The target is UPF0102 protein J5692_05175, from Bacteroidales.

Target sequence: MDATGKRGEDAAALWLESRGHSILSRNWRGGRVELDIVSIDPEGIHFVEVKSRTAPVMADPAVNVNYAKQQHLVAAARKWLKGNPAFGDHEIFFDIITVIFDHKETHINYYRQAFIPTYA

Starting nanobody, numbered sequentially along the chain: QVQLVESGGGLVQAGGTLKLSCAASGSDFRIFLMAWYRQAPGKQRELVASISEFSYRKYADSVKGRFTISKDNAENTLYLRMNSLKPEDTAVYYCKAWVRVGLKPDSYWGQGTQVTVSS

Computed backbone of the complex, before any changes:
């Protein structure tokens, strides 16, 4: 992960904590799968993807996750949950955070539940 | 292991006040998130209020302005002060704590305390 990606992930983690989340895992790897941030709030477990960008950004991109990426993220989440069975009864969410670095400021957008898996 | 014990429930008339407590005990644990949930008969359990390790507080819309969550980190105790109680607040109230035991994250529920608000 490059320096911009690390700065972005650090910013996302702090932002999540400021909104009542606690961070359970960062840069988690399970064999061939990986997760940027795993966090928890009272509603459940959040598998959070972090996308960092440097301004200028003409418009916020549509936050879509193609089917192949969705399947990859679901597989990663299942593996994480298998290793953390105490959380097996929690609701799960797949979220995206975008971090835009603009000379003097950092702009964060949080997209709660960016997709809902079609398979349980 | 961690044990959570709720107390302070009971029968109260509408407009009244109650203060719930949830005491956590055990060894080698640190709480990083606590919440109150409630479950009325025939309904799903719902979040009432939560407090993070950084004291970020969240409330259900139905209780904002009437309920106050707080904690005492030295006593590992969570509180819910409930003012202006209404019959629709009648439910079993549950405490939940998310902890680290050593470095391993886990969560625990209390057994619940009944709150009954009469009209």
């Amino acid at each position: 992960m490059d320096a911009t990606g690390k700065r972005g992930e650090d910013a996302a983690a702090l932002w999540l904590e400021s909104r009542g989340h606690s961070i359970l895992s960062r840069n988690w790897r399970g064999g061939r799968v990986e997760l940027d941030i795993v966090s928890i709030d009272p509603e459940g477990i959040h598998f959070v993807e972090v996308k960092s960008r440097t301004a200028p950004v003409m418009a916020d991109p549509a936050v879509n996750v193609n089917y192949a990426k969705q399947q990859h993220l679901v597989a990663a989440a299942r593996k994480w949950l298998k290793g953390n069975p105490a959380f097996g009864d929690h609701e799960i969410f797949f979220d995206i955070i975008t971090v835009i670095f603009d000379h003097k400021e950092t702009h964060i957008n949080y997209y709660r539940q960016a997709f809902i898996p079609t398979y349980a | 292991q961690v044990q959570l014990v709720e107390s302070g429930g009971g029968l109260v008339q509408a407009g009244g006040t109650l203060k719930l407590s949830c005491a956590a005990s055990g060894s080698d644990f640190r709480i990083f998130l606590m919440a109150w949930y409630r479950q009325a008969p025939g309904k799903q359990r719902e979040l009432v209020a939560s407090i993070s390790e950084f004291s970020y507080r969240k409330y259900a819309d139905s209780v904002k302005g009437r309920f106050t969550i707080s904690k005492d980190n030295a006593e590992n105790t969570l509180y819910l002060r409930m003012n202006s109680l209404k019959p629709e607040d009648t439910a079993v109230y549950y405490c939940k704590a998310w902890v680290r035991v050593g470095l391993k994250p886990d969560s625990y529920w209390g057994q619940g305390t009944q709150v009954t608000v009469s009209s």

Every structure and effect described here is predicted, and none comes from a measurement.

## Round 1: S52L + P105T

What happens when S52L + P105T alters the binder's CDR2 and CDR3 loops together? The pair is predicted to diminish binding sharply. Binder Ser52 normally rests against target Gly20, and binder Pro105 against target Phe87, but the variant has no reliable placement on the target.

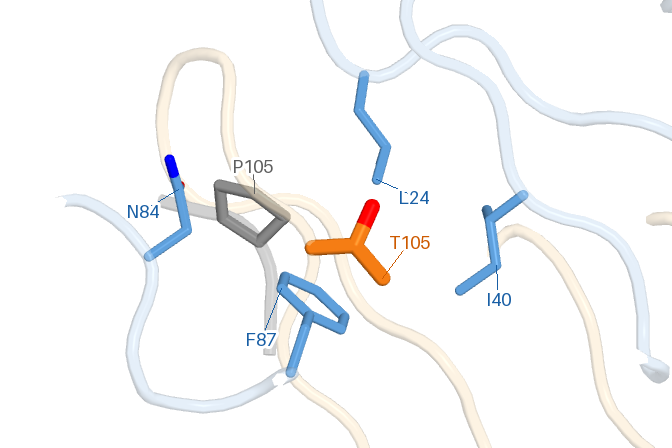
P105T overlaid on the earlier pose, with the old side chain gray, the new one orange, and target Leu24, Ile40, Asn84 and Phe87 blue. These views use one predicted model apiece and draw its polar contacts as dashes; the text follows the consensus of the predictions, so the two can differ.

## Round 2: S52T

How does S52T fare? It is expected to hurt badly, leaving no dependable pose. Threonine keeps serine's hydroxyl and adds just a methyl group, which suggests there is very little room beside target Gly20.

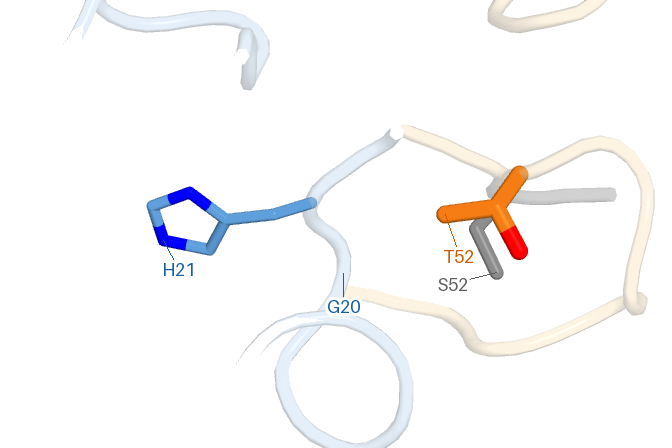
S52T beside target Gly20 and His21.

## Round 3: S52L + K104Q

What about S52L + K104Q? It greatly underperforms the starting design in silico. Binder Lys104 only grazes target Gly83 and Asn84, so crowding at position 52 seems a likelier cause than the lost charge, though the model is too uncertain to show it.

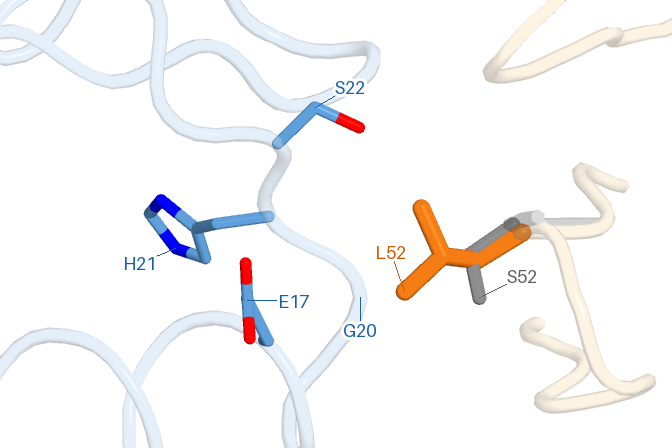
S52L overlaid on the earlier pose, near target Glu17, Gly20, His21 and Ser22.

## Round 4: E53D + P105R

What does E53D + P105R do? It is predicted to be strongly deleterious, with no clear binding mode. The shorter aspartate may miss the hydrogen bond from binder Glu53 to target Ser22, while arginine brings bulk and charge where proline meets target Phe87.

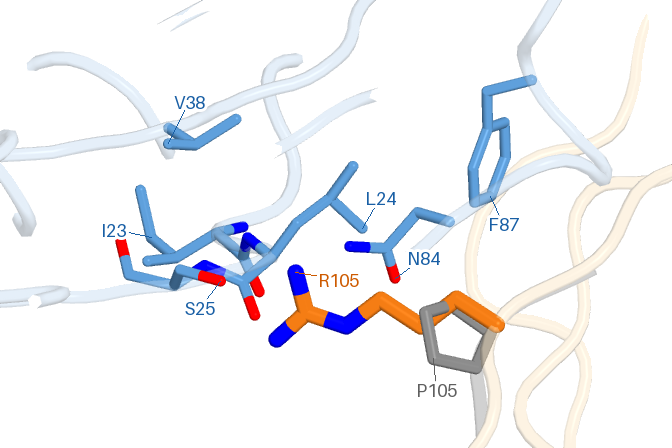
P105R overlaid on the earlier pose, near target Leu24, Asn84 and Phe87.

## Round 5: K96S + D106Y

What follows when K96S + D106Y removes two CDR3 charges? This is expected to reduce affinity greatly, and the pose becomes uncertain. Binder Lys96 hydrogen-bonds to target His90, which serine may not reach. Binder Asp106 merely brushes target Ala86 and Phe87, but tyrosine's bulk could matter too.

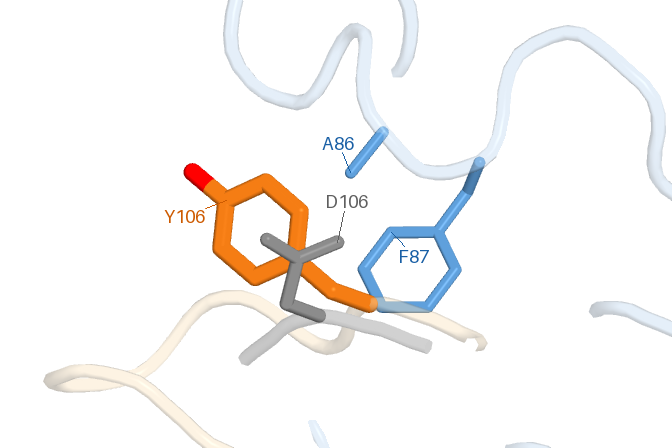
D106Y overlaid on the earlier pose, beside target Ala86 and Phe87.

## Round 6: L33Q

How does L33Q in CDR1 play out? It is predicted to diminish binding severely. Binder Leu33 lies against target Asp41 and Pro42, and no convincing complex emerges with glutamine. A polar amide is probably a poor partner for the nonpolar proline ring.

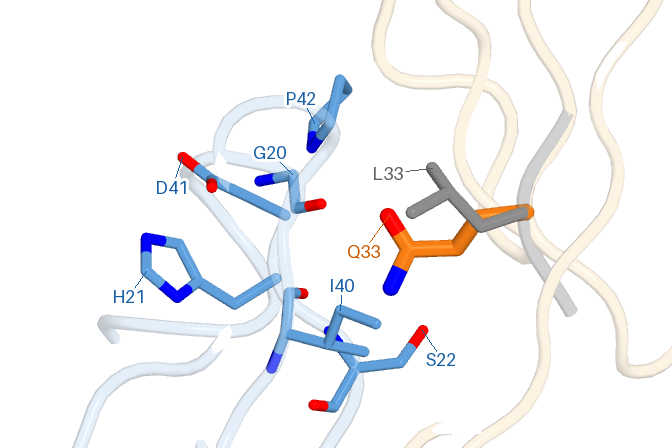
L33Q overlaid on the earlier pose, near target Ile40, Asp41 and Pro42.

## Round 7: F32P + Y56N + W98L

What if F32P + Y56N + W98L replaces three aromatics? The trio is expected to hurt greatly. Originally, binder Phe32 touches target Ser22 and Leu24, Tyr56 covers target Ser18 through Gly20, and Trp98 meets target Ile40, Pro42 and His90. Proline might also disturb Phe32's backbone hydrogen bond to target Ser22, but there is no trustworthy pose to check.

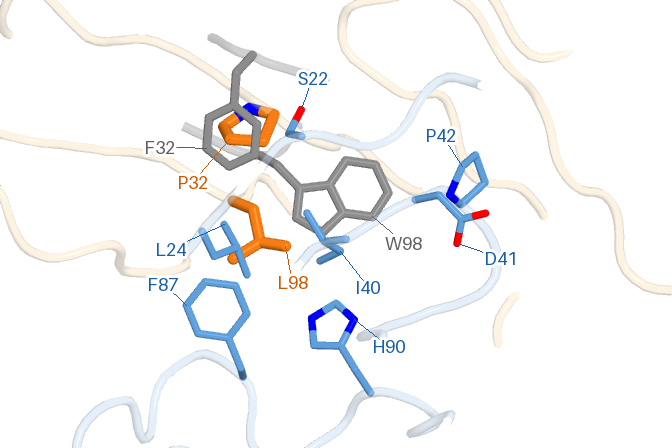
W98L and F32P with target Ser22, Leu24, Ile40, Pro42 and His90.

## Round 8: S107L

What is the effect of S107L in CDR3? It underperforms in silico. Binder Ser107 skims target Ala86 and His90, whereas leucine settles against target Ala86 and Phe87. Other contacts form too, but framework Tyr37 loses its hydrogen bond to the target's Pro42 backbone, which may outweigh the extra packing.

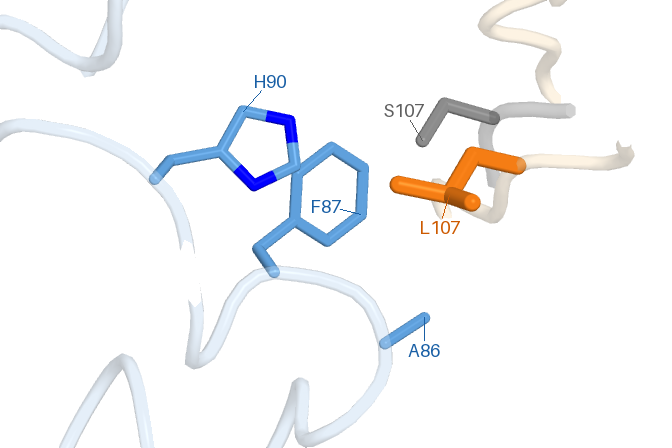
S107L beside target Ala86, Phe87 and His90.

## Round 9: S50N + S107L

And S50N + S107L? This is expected to reduce affinity relative to the starting design. Binder Asn50 keeps serine's contact with target Pro42 and adds a hydrogen bond to its backbone, while Leu107 touches target Ala86. However, binder Tyr37 and Leu47 both let go of Pro42, so the new bond may be only a trade.

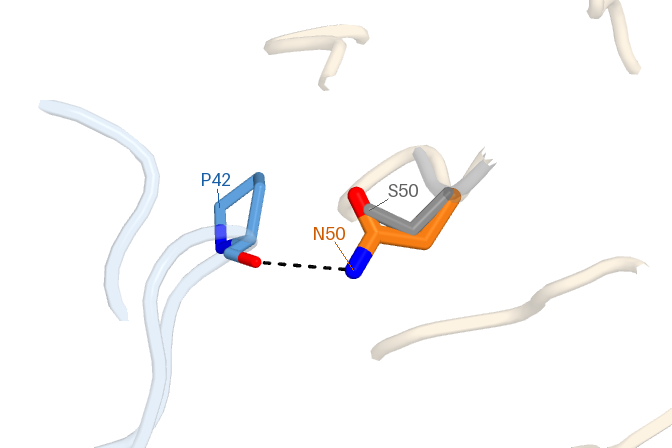
S50N at target Pro42, with the old binder overlaid on the new pose.

## Round 10: F32Y + L33G + F54W

Where does F32Y + L33G + F54W lead? It is predicted to be highly deleterious, with no reliable pose. Glycine removes the side chain that meets target Asp41 and Pro42, a plausible cause given L33Q. The larger aromatics, near target Ser22 and Glu17 respectively, may also contribute.

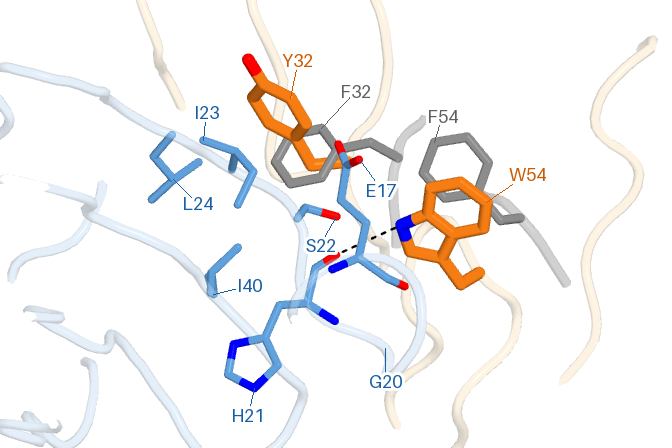
F32Y and F54W with target Glu17, Gly20, Ser22 and Leu24.

## Round 11: F54R + Y56H + S107Y

How does F54R + Y56H + S107Y compare? It is predicted to be roughly neutral and is not kept. Binder Arg54 still touches target Glu17, and His56 still covers target Ser18 through Gly20. Binder Tyr107 engages target Phe87 and His90 and hydrogen-bonds to Asp89, while binder Lys58 switches its salt bridge from target Glu43 to Asp41.

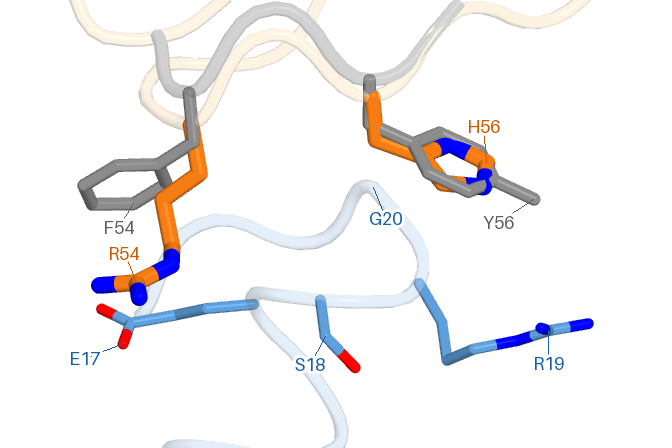
Y56H and F54R with target Glu17, Ser18, Arg19 and Gly20.

## Round 12: S52L

What does S52L do alone? It is expected to reduce affinity drastically, again without a credible pose. Leucine beside target Gly20 is thus enough to account for rounds 1 and 3, which say little about P105T or K104Q.

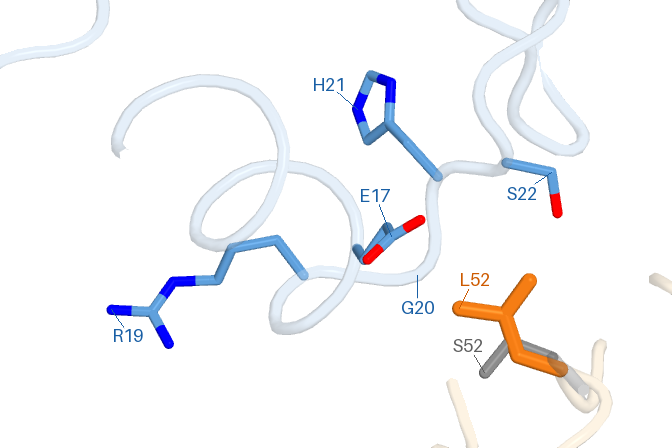
S52L overlaid on the earlier pose, near target Arg19, Gly20 and His21.

## Round 13: L103G

What comes of L103G in CDR3? It is predicted to boost binding, making this the best design so far and the base for what follows. Neither residue touches the target consistently, so contacts do not explain the gain. Glycine may let the loop adopt a more favorable shape.

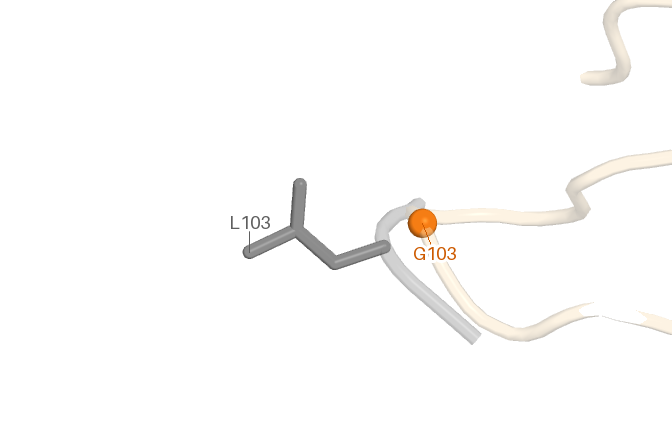
L103G, with no target residue close enough to draw.

## Round 14: R100F + S107T

What does adding R100F + S107T do? It is expected to hurt. Binder Arg100 hydrogen-bonds to the backbone of target Ile23, which phenylalanine's side chain cannot do, and the ring only grazes target Leu24. Binder Thr107 gains contact with target Phe87, but Lys58 loses its salt bridge to target Glu43. The lost polar interactions plausibly dominate.

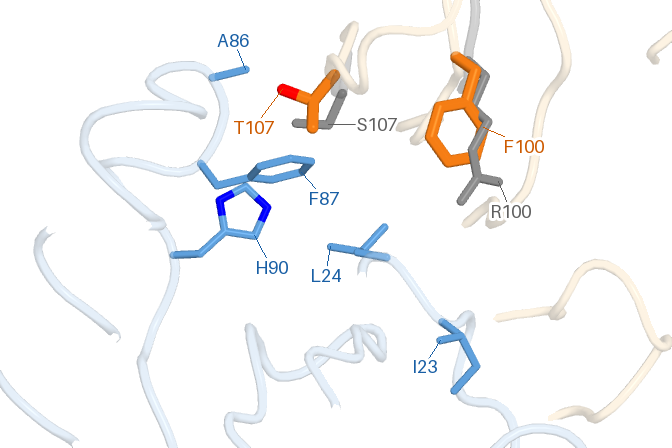
S107T and R100F with target Ile23, Leu24, Ala86 and Phe87.

## Round 15: F54Q + R57T + D106G

How about F54Q + R57T + D106G? In silico, it underperforms the best design so far. Binder Gln54 touches target Glu17 more faintly than phenylalanine does. Binder position 57 has no lasting contact either way, and 106 still just brushes target Ala86 and Phe87, so the cause is unclear.

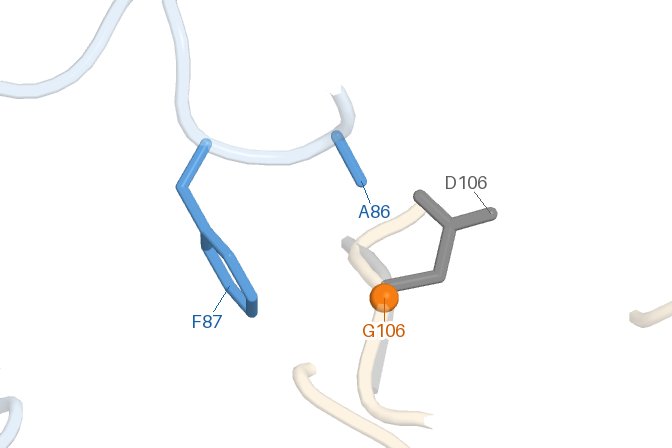
D106G beside target Ala86 and Phe87.

## Round 16: Y56K + P105L

What is the result of Y56K + P105L? It is predicted to diminish binding steeply, leaving the pose unresolved. A flexible lysine may poorly replace a flat ring over target Ser18 through Gly20, especially near positively charged Arg19. Leucine could also crowd target Phe87.

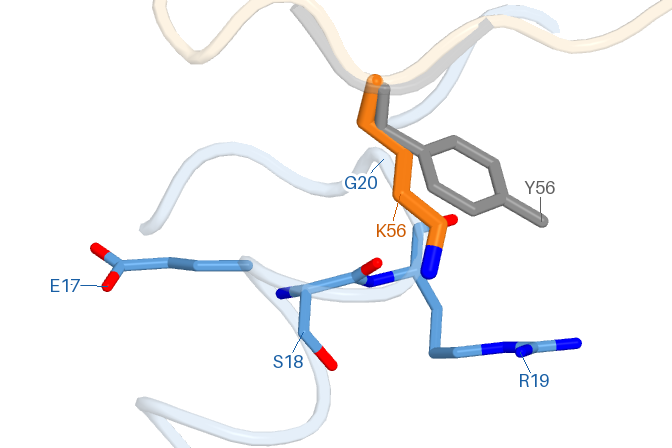
Y56K overlaid on the earlier pose, near target Ser18, Arg19 and Gly20.

## Round 17: F32V + F54Q

How does F32V + F54Q fare? It is expected to enhance affinity, and both substitutions join L103G in the best design so far. Binder Val32 gives up the backbone hydrogen bond to target Ser22 and the Leu24 contact, but nestles against target Ser22, Ile40 and Phe87. Where phenylalanine simply leaned on target Glu17, Gln54 hydrogen-bonds to the backbone of target Glu17 and His21 and touches Gly20.

Nearby, binder Ser52 gains a hydrogen bond to target Gly20, while framework Tyr37 and Leu47 release target Pro42. Since F54Q makes no such bonds in round 15, its value probably depends on the accompanying substitutions.

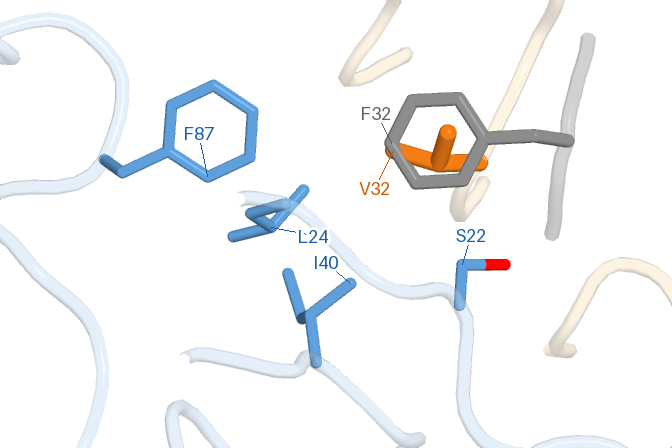
F32V with target Ser22, Leu24, Ile40 and Phe87.

## Round 18: E53H + Y56F + S107L

What happens with E53H + Y56F + S107L? It is predicted to be severely deleterious, with no dependable pose. Each replaced binder residue makes a hydrogen bond: Glu53 to target Ser22, Tyr56 to the target's Ser18 backbone, and Ser107 to its Ala86 backbone. Removing the carboxylate and hydroxyls together probably costs too much.

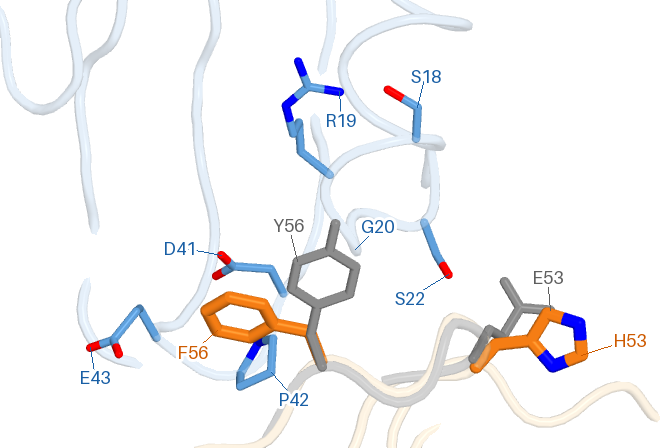
Y56F and E53H overlaid on the earlier pose, near target Ser18, Gly20, Ser22 and Pro42.

## Round 19: F29V + W98D + P105A

What about F29V + W98D + P105A? It is predicted to be beneficial, and all three are kept. Binder Asp98 retains tryptophan's contact with target Phe87 and hydrogen bond to His90, a suitable partner for a carboxylate, though the bond to target Ala86 disappears.

Binder Ala105 stays against target Phe87 and adds a backbone hydrogen bond to target Asn84, perhaps because alanine has the backbone NH that proline lacks. Binder position 29 has no lasting contact before or after. No single substitution can take the credit.

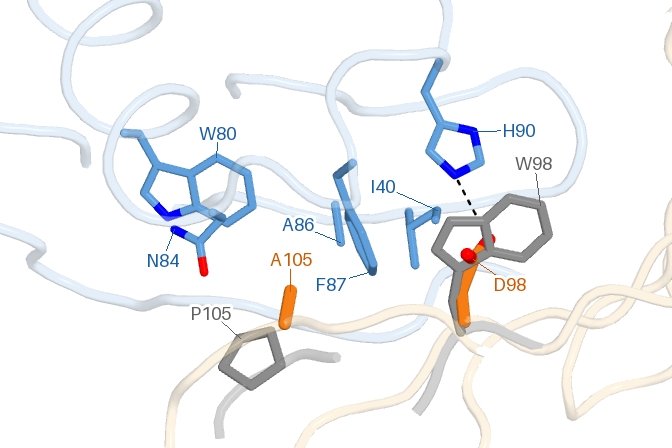
W98D and P105A with target Asn84, Ala86, Phe87 and His90.

## The resulting design

The overall best carries F29V + F32V + F54Q + W98D + L103G + P105A and far outperforms the starting design in silico, with a confidently modelled interface.

Final sequence: QVQLVESGGGLVQAGGTLKLSCAASGSDVRIVLMAWYRQAPGKQRELVASISEQSYRKYADSVKGRFTISKDNAENTLYLRMNSLKPEDTAVYYCKADVRVGGKADSYWGQGTQVTVSS

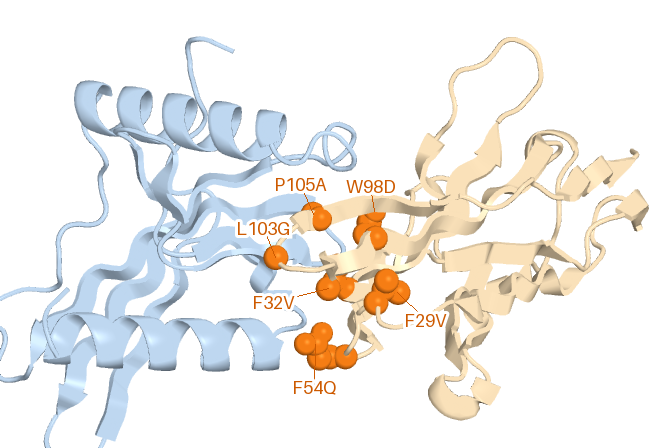
The final complex, with the target pale blue, the binder pale orange, and side chains that differ from the start as orange spheres.

## What this target wants

The predictions favor a binder that combines compact nonpolar contacts with hydrogen bonds to the target's backbone. In CDR1, that means Val32 and Leu33 against target Ile40, with Leu33 also on Pro42. In CDR2, it means small serines at 50 and 52 beside target Pro42, Glu53 bonding to target Ser22, and Gln54 and Tyr56 offering polar groups to the backbone around target Glu17 and Ser18.

Binder Lys58 and Lys96 supply positive charges for target Glu43 and Asp89, and Arg100 reaches the backbone of target Ile23 and Leu24. Binder Asp98 and Ala105 meet target Phe87 while bonding to its neighbors His90 and Asn84, and glycine is favored over leucine at 103.

The clearest things to avoid are a larger residue at binder position 52, glutamine at 33 and leucine at 107, each predicted to hurt on its own. Removing the hydrogen-bonding groups at 53, 56, 96 or 100 also looks unfavorable, although that evidence comes only from combined substitutions.